The starting design is a 94-residue helical minibinder set against a DUF4258 domain-containing protein from Methylobacillus. A structure prediction model supplies every structure and binding outcome described here, and none has been measured.

Target: MDYRLSDHALKRMVKRGVKEEWVREVLTNPDTTRNDEDDITLVHAVKAIADRGFKQLRVIYNETTEPVTVVTVFFE

Starting design: MSEELKKENKEAFKRTEKVFEKLLKELEEGEVDMDFVEEIRKLYREAKKLLDGDDKTMILAAIQYDVRYGLKKGMLTAEEMRDLLEDFEEVDAQ

The binder presents three helices to the target. On helix 2, Arg41, Tyr44, Arg45 and Lys48 face an acidic target loop containing Glu37, Asp38 and Asp39. Helix 3 lays Met58, Ala62, Tyr65, Asp66 and Tyr69 across the target's strands and the side of a helix. On helix 4, Glu80, Asp83 and Asp87 meet that helix's basic residues, Lys11, Arg12, Lys15 and Arg16. Each candidate is made by changing the incumbent, the best design so far, and is compared with it.

The first candidate carries D66W, and its predicted binding is far weaker. The binder's Asp66, on helix 3, hydrogen-bonds to the target's His8 and Thr72, rests against Arg12 and forms a salt bridge with Arg16. With tryptophan there, the model cannot place the binder reliably. A large, uncharged ring is probably a poor substitute for a small carboxylate among these polar partners.

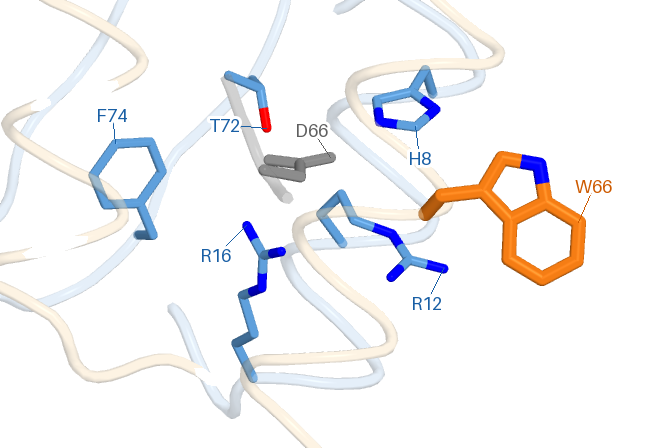
D66W laid onto the earlier pose, with the old side chain gray, the new one orange and the target's His8, Arg12, Arg16, Thr72 and Phe74 blue. Here and below, any dashes link polar atoms that lie close in one sampled model; some don't hold up in repeat predictions, and the text doesn't count them.

K48Y, on helix 2, is predicted to impair binding greatly. Lys48 lies against the target's Asp39 and pairs with its charge, whereas the tyrosine variant has no dependable docked arrangement. Tyrosine can donate a hydrogen bond but cannot supply a positive charge, which may be what this part of the acidic loop requires.

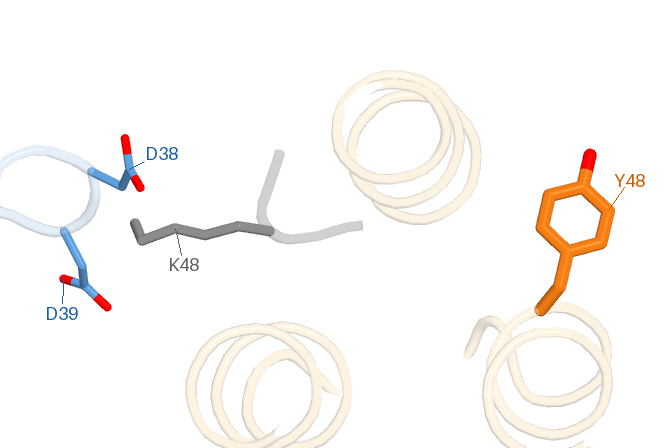
K48Y laid onto the earlier pose, near the target's Asp38 and Asp39.

With D83W, on helix 4, predicted binding is again much weaker. Asp83 forms salt bridges with the target's Lys11, Arg12 and Lys15, and once it is replaced the placement of the binder becomes uncertain. The likely cost is the loss of a negative charge within a positive cluster, perhaps compounded by bulk.

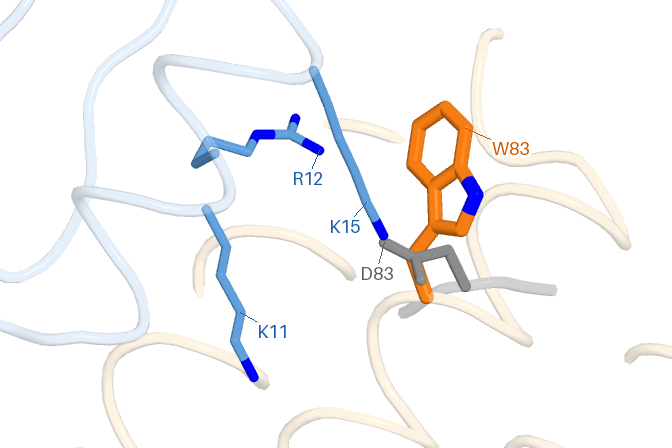
D83W with the target's Lys11, Arg12 and Lys15.

The calculation disfavors Y44D. Tyr44, on helix 2, leans on the target's Asp38 and hydrogen-bonds to Asp39, while aspartate makes no lasting contact. The binder's Tyr65 gains a hydrogen bond to the target's His44, but Arg41 loses its salt bridge to Glu37 and Arg45 its bridge to Asp38. A short, negative side chain plausibly both falls short of the acidic loop and repels it.

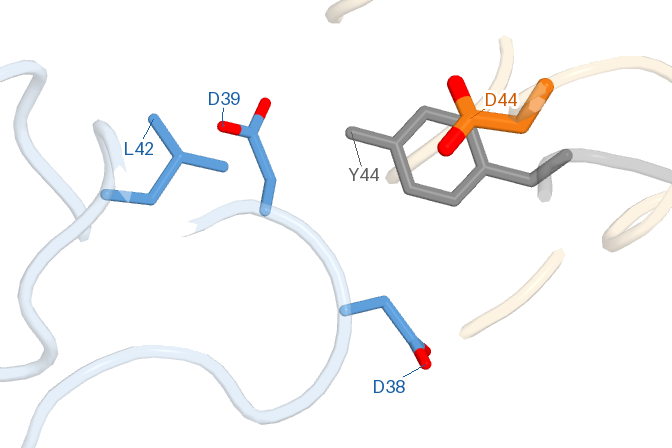
Y44D with the target's Asp38, Asp39 and Leu42.

Combining D66E with D83N makes predicted binding far weaker. No trustworthy complex emerges to compare with the aspartates' salt bridges to the target's basic helix. Both changes look conservative: glutamate keeps the charge and adds a methylene group, and asparagine keeps the shape and drops the charge. Either could be responsible, but the pair shows that chemical similarity does not guarantee tolerance.

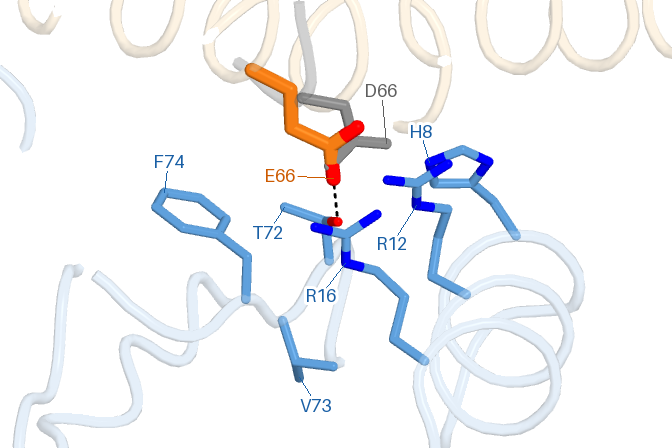
D66E with the target's His8, Arg12, Arg16, Thr72, Val73 and Phe74.

R68S together with T77S is predicted to impair binding. Arg68, on helix 3, only grazes the target's Asp38, and Thr77, in a binder loop, has no persistent partner. Neither serine engages the target. Elsewhere, contacts between the binder's Arg41, Met58 and Lys73 and the target's Glu37, Asn62 and Glu76, respectively, disappear. Removing a positive charge near the acidic loop may matter, though the direct contacts explain little.

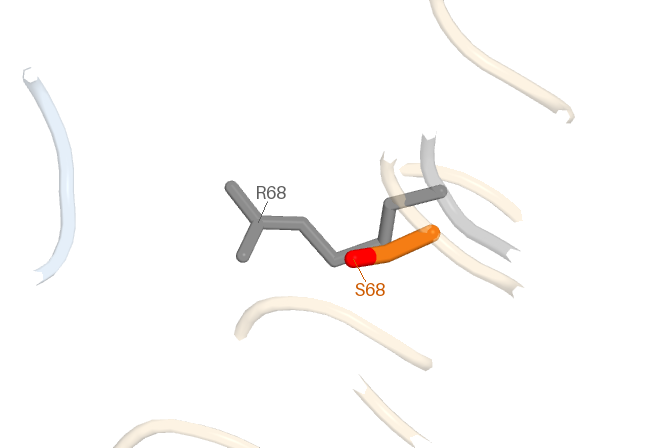
R68S with the old binder laid onto the new pose and no target residue near enough to draw.

The next candidate pairs T57R with Y69V on helix 3, and the calculation disfavors it. Where Thr57 merely brushes the target's Asp39, arginine forms a salt bridge with it and a hydrogen bond to Thr41. The binder's Asp55 also pairs with the target's Arg4. However, Tyr69 hydrogen-bonds to the target's Arg34 and lies against Arg58 and Phe74, and valine retains only Phe74. Losing the ring's reach may outweigh the new polar contacts, although the changes are not tested separately.

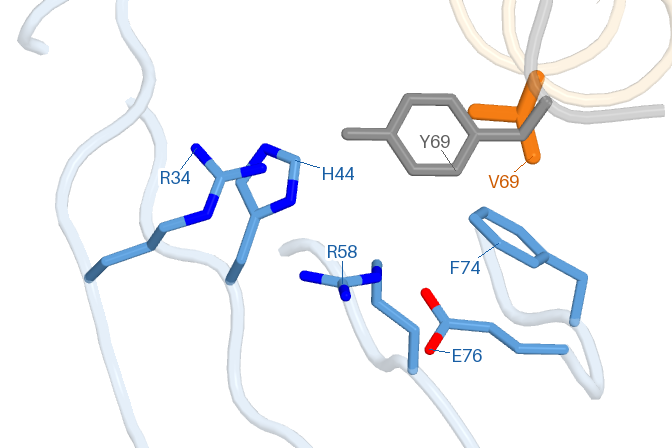
Y69V with the target's Arg34, His44, Arg58, Phe74 and Glu76.

Predicted binding is far weaker with Y65H and E80I. Tyr65 hydrogen-bonds to the target's Asp36 and fits against His44 and Ile60. Histidine keeps the hydrogen bond but touches Leu42 in place of the other two. On helix 4, Glu80 bridges to the target's Arg12 and Arg16, which isoleucine scarcely reaches. Reduced coverage of the strands and lost charge pairing are both reasonable explanations.

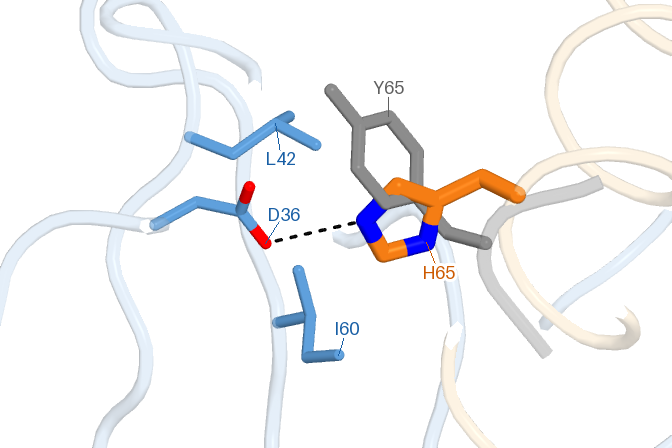
Y65H with the target's Asp36, Leu42 and Ile60, the old binder laid onto the new pose.

R41N with D66G is strongly disfavored by the calculation. Arg41 normally pairs with the target's Glu37 and Asp38, and Asp66 with Arg16, but this variant yields no reliable binding geometry. The changes remove complementary charges from two separate patches, and glycine may also loosen helix 3. Their individual effects remain unresolved.

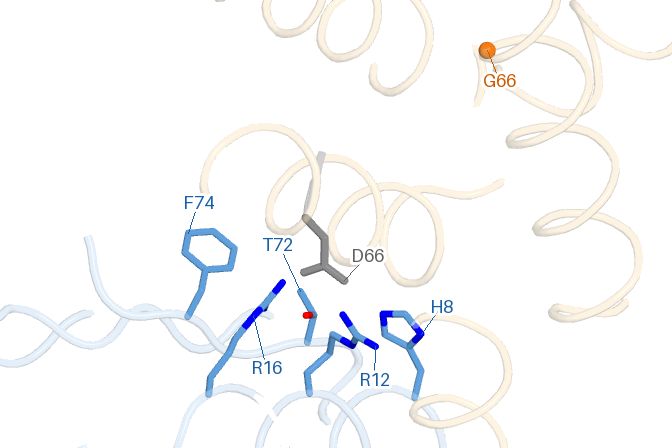
D66G laid onto the earlier pose, near the target's His8, Arg12, Arg16, Thr72 and Phe74.

R45Q and D66Y together are predicted to impair binding severely. Glutamine cannot reproduce the salt bridge from Arg45 to the target's Asp38, tyrosine removes the carboxylate beside Arg16, and the model settles on no convincing complex. Larger, smaller and similarly charged replacements for Asp66 have now all accompanied steep predicted losses. This suggests a need for both its charge and its length, although only tryptophan is tested alone.

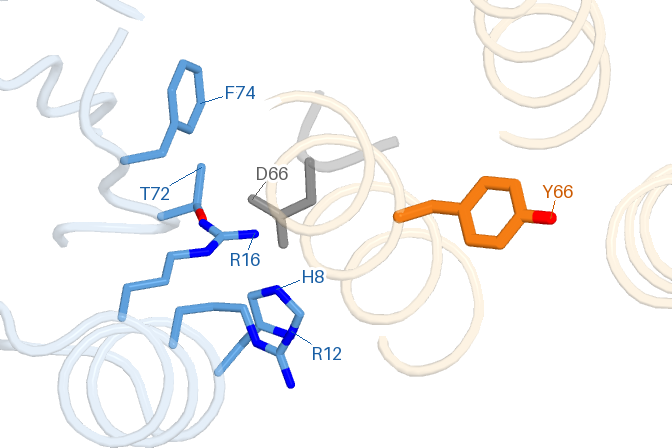
D66Y laid onto the earlier pose, near the target's His8, Arg12, Arg16, Thr72 and Phe74.

When I63Y is combined with L84W, predicted binding is weaker. On helix 3, tyrosine lies against the target's His8, which Ile63 hardly touches, and on helix 4 tryptophan meets Arg12 as Leu84 does. The binder's Lys72 gains a salt bridge to the target's Glu37, but Arg45 loses its bridge to Asp38, and Met58 withdraws from Asn62 and Val71. The added bulk may shift the binder, exchanging contacts without improving the fit.

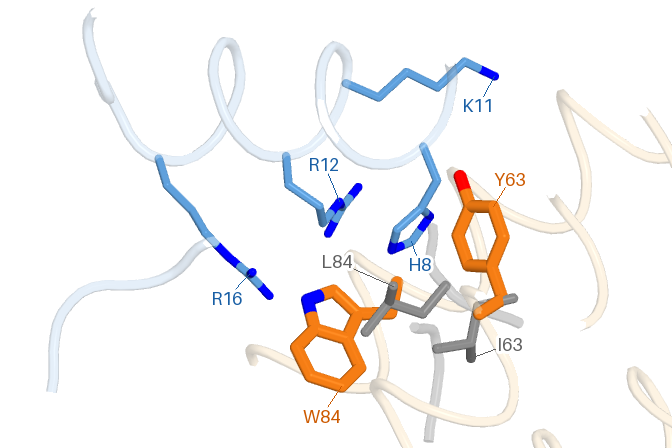
L84W and I63Y with the target's His8, Lys11, Arg12 and Arg16.

I59H, on helix 3, is predicted to improve binding. Ile59 has no consistent contact with the target, whereas histidine settles against Asp7 and His8. The binder's Asp66 also closes on His8, and Tyr65 gains a hydrogen bond to the target's His44, although Arg41 loses Glu37 and Met58 loses Asn62 and Thr69. A modest polar ring seems to suit this polar end of the target helix. This candidate becomes the incumbent.

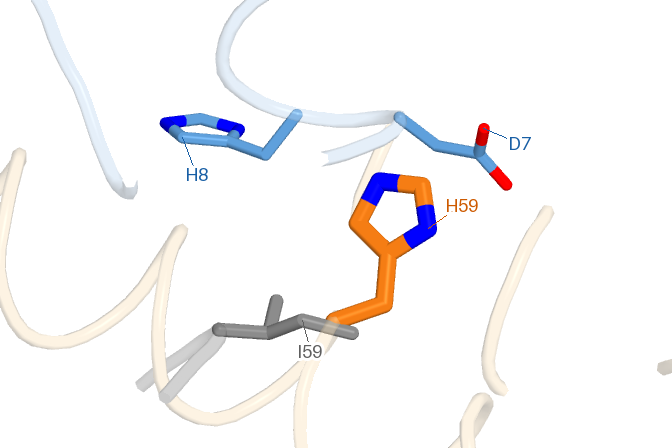
I59H with the target's Asp7 and His8.

Adding A62M and R68K makes predicted binding far stronger. In the incumbent, Ala62 touches only the target's His8, while methionine extends to Ser6 and Val71 as well. Arg68 by now lies against the target's Asp38 and forms a salt bridge, which lysine preserves. The binder's Asp66 gains packing against Arg12 and Phe74, and Tyr69 a hydrogen bond to Glu76, while Asp83 loses its bridge to Arg12. The flexible methionine plausibly fills spare room between the target's helix and strands, but its contribution cannot be separated from the lysine's. Both changes join His59 in the new incumbent.

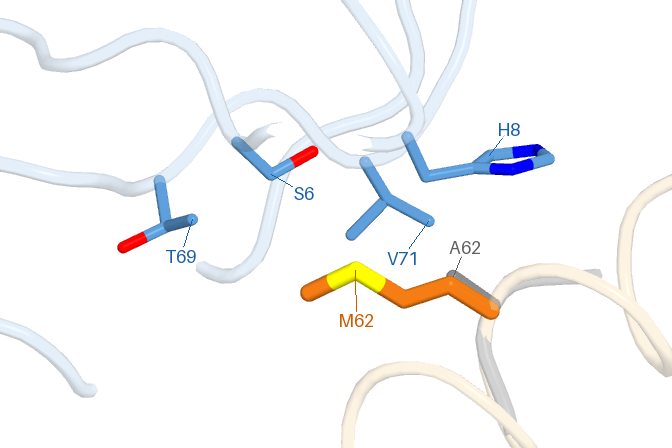
A62M with the target's Ser6, His8, Thr69 and Val71.

E11K leaves predicted binding essentially unchanged. This binder position lies on helix 1, and neither glutamate nor lysine keeps contact with the target. A charge reversal away from the interface apparently matters little, and the incumbent stands.

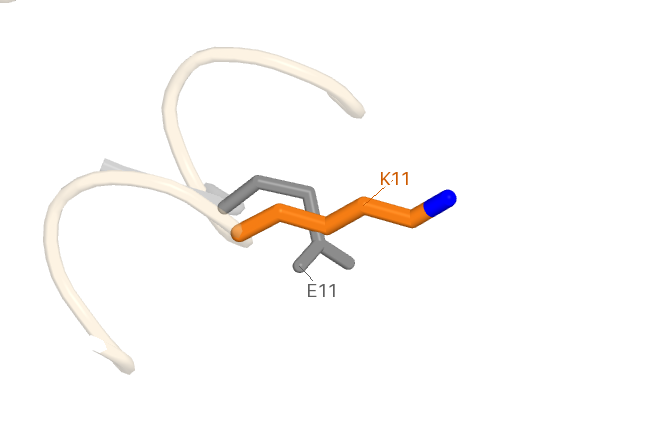
E11K, with no target residue close enough to be shown.

The calculation strongly disfavors Y65Q with D83E. The incumbent's Tyr65 hydrogen-bonds to the target's Asp36 and His44 and covers Leu42, Ile60 and Thr72. Glutamine keeps only Asp36 and Leu42. Glu83 retains the aspartate's bridge to the target's Lys15 and adds one to Arg12, while the binder's His59 leaves His8 and Glu90 loses Lys11. As with histidine at position 65, keeping the bond to Asp36 does not rescue the candidate. Tyrosine's broad ring probably matters, though both comparisons include a second change.

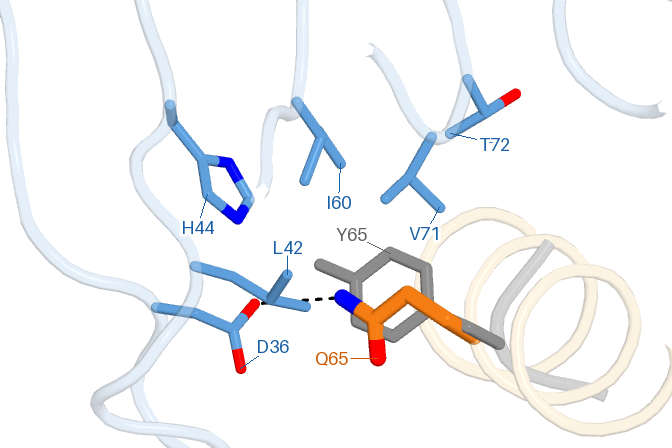
Y65Q with the target's Asp36, Leu42, His44, Ile60, Val71 and Thr72.

With D35G and Y44H, both on helix 2, predicted binding stays about the same. Neither aspartate nor glycine at position 35 engages the target. Histidine at 44 stays against the target's Asp39 without the tyrosine's hydrogen bond, and the binder's Lys48 gains a hydrogen bond to Thr41. Considered alongside Y44D, this suggests that a ring beside the acidic loop can suffice where a short acid does not. Neither change is kept.

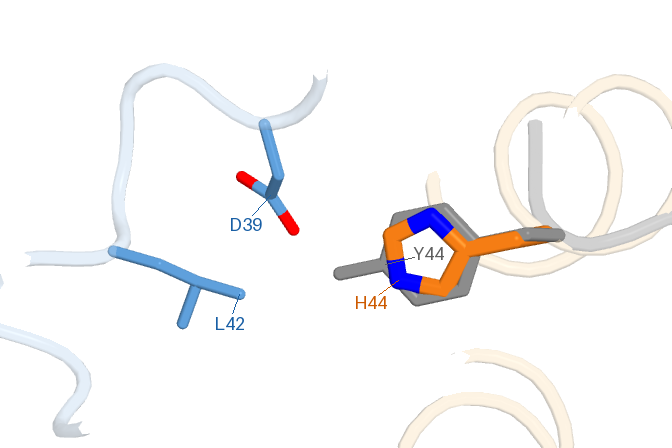
Y44H with the target's Asp39 and Leu42.

The best design overall carries I59H, A62M and R68K. Its predicted binding is far stronger than that of the starting design, and its interface is modelled with confidence.

Final design: MSEELKKENKEAFKRTEKVFEKLLKELEEGEVDMDFVEEIRKLYREAKKLLDGDDKTMHLAMIQYDVKYGLKKGMLTAEEMRDLLEDFEEVDAQ

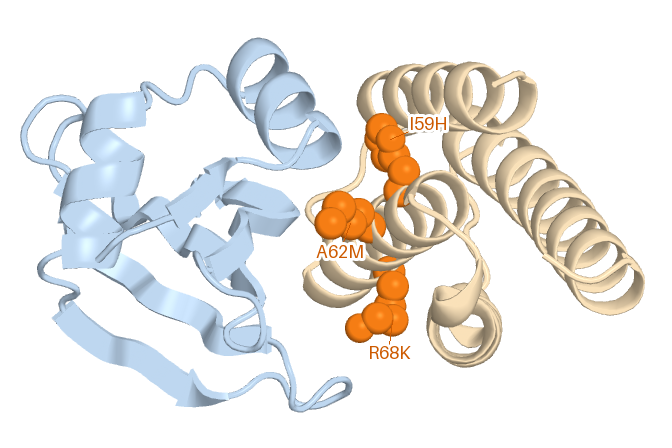
The whole final complex, with the target pale blue, the binder pale orange and the side chains that differ from the start as orange spheres.

Against this target, the predictions favor a binder with a closely fitted central helix between two oppositely charged flanks. On helix 3, they favor histidine at 59 beside the target's His8 and, as part of a paired change, methionine at 62 reaching Ser6, His8 and Val71. Tyrosines at 65 and 69 cover the target's strands while hydrogen-bonding, and aspartate at 66 links His8, Thr72 and Arg16.

Toward the target's acidic loop, the favored design offers the positive side chains of Arg41, Lys48, Lys68 and Lys72, with a ring at 44. Toward the basic helix, it offers the negative side chains of Glu80, Asp83, Asp87 and Glu90. The predictions argue against replacing Lys48, Asp66 or Asp83 with aromatic residues, or placing an acid at 44. Less directly, since the changes come in pairs, they also discourage shrinking the helix 3 tyrosines or enlarging positions 63 and 84 together.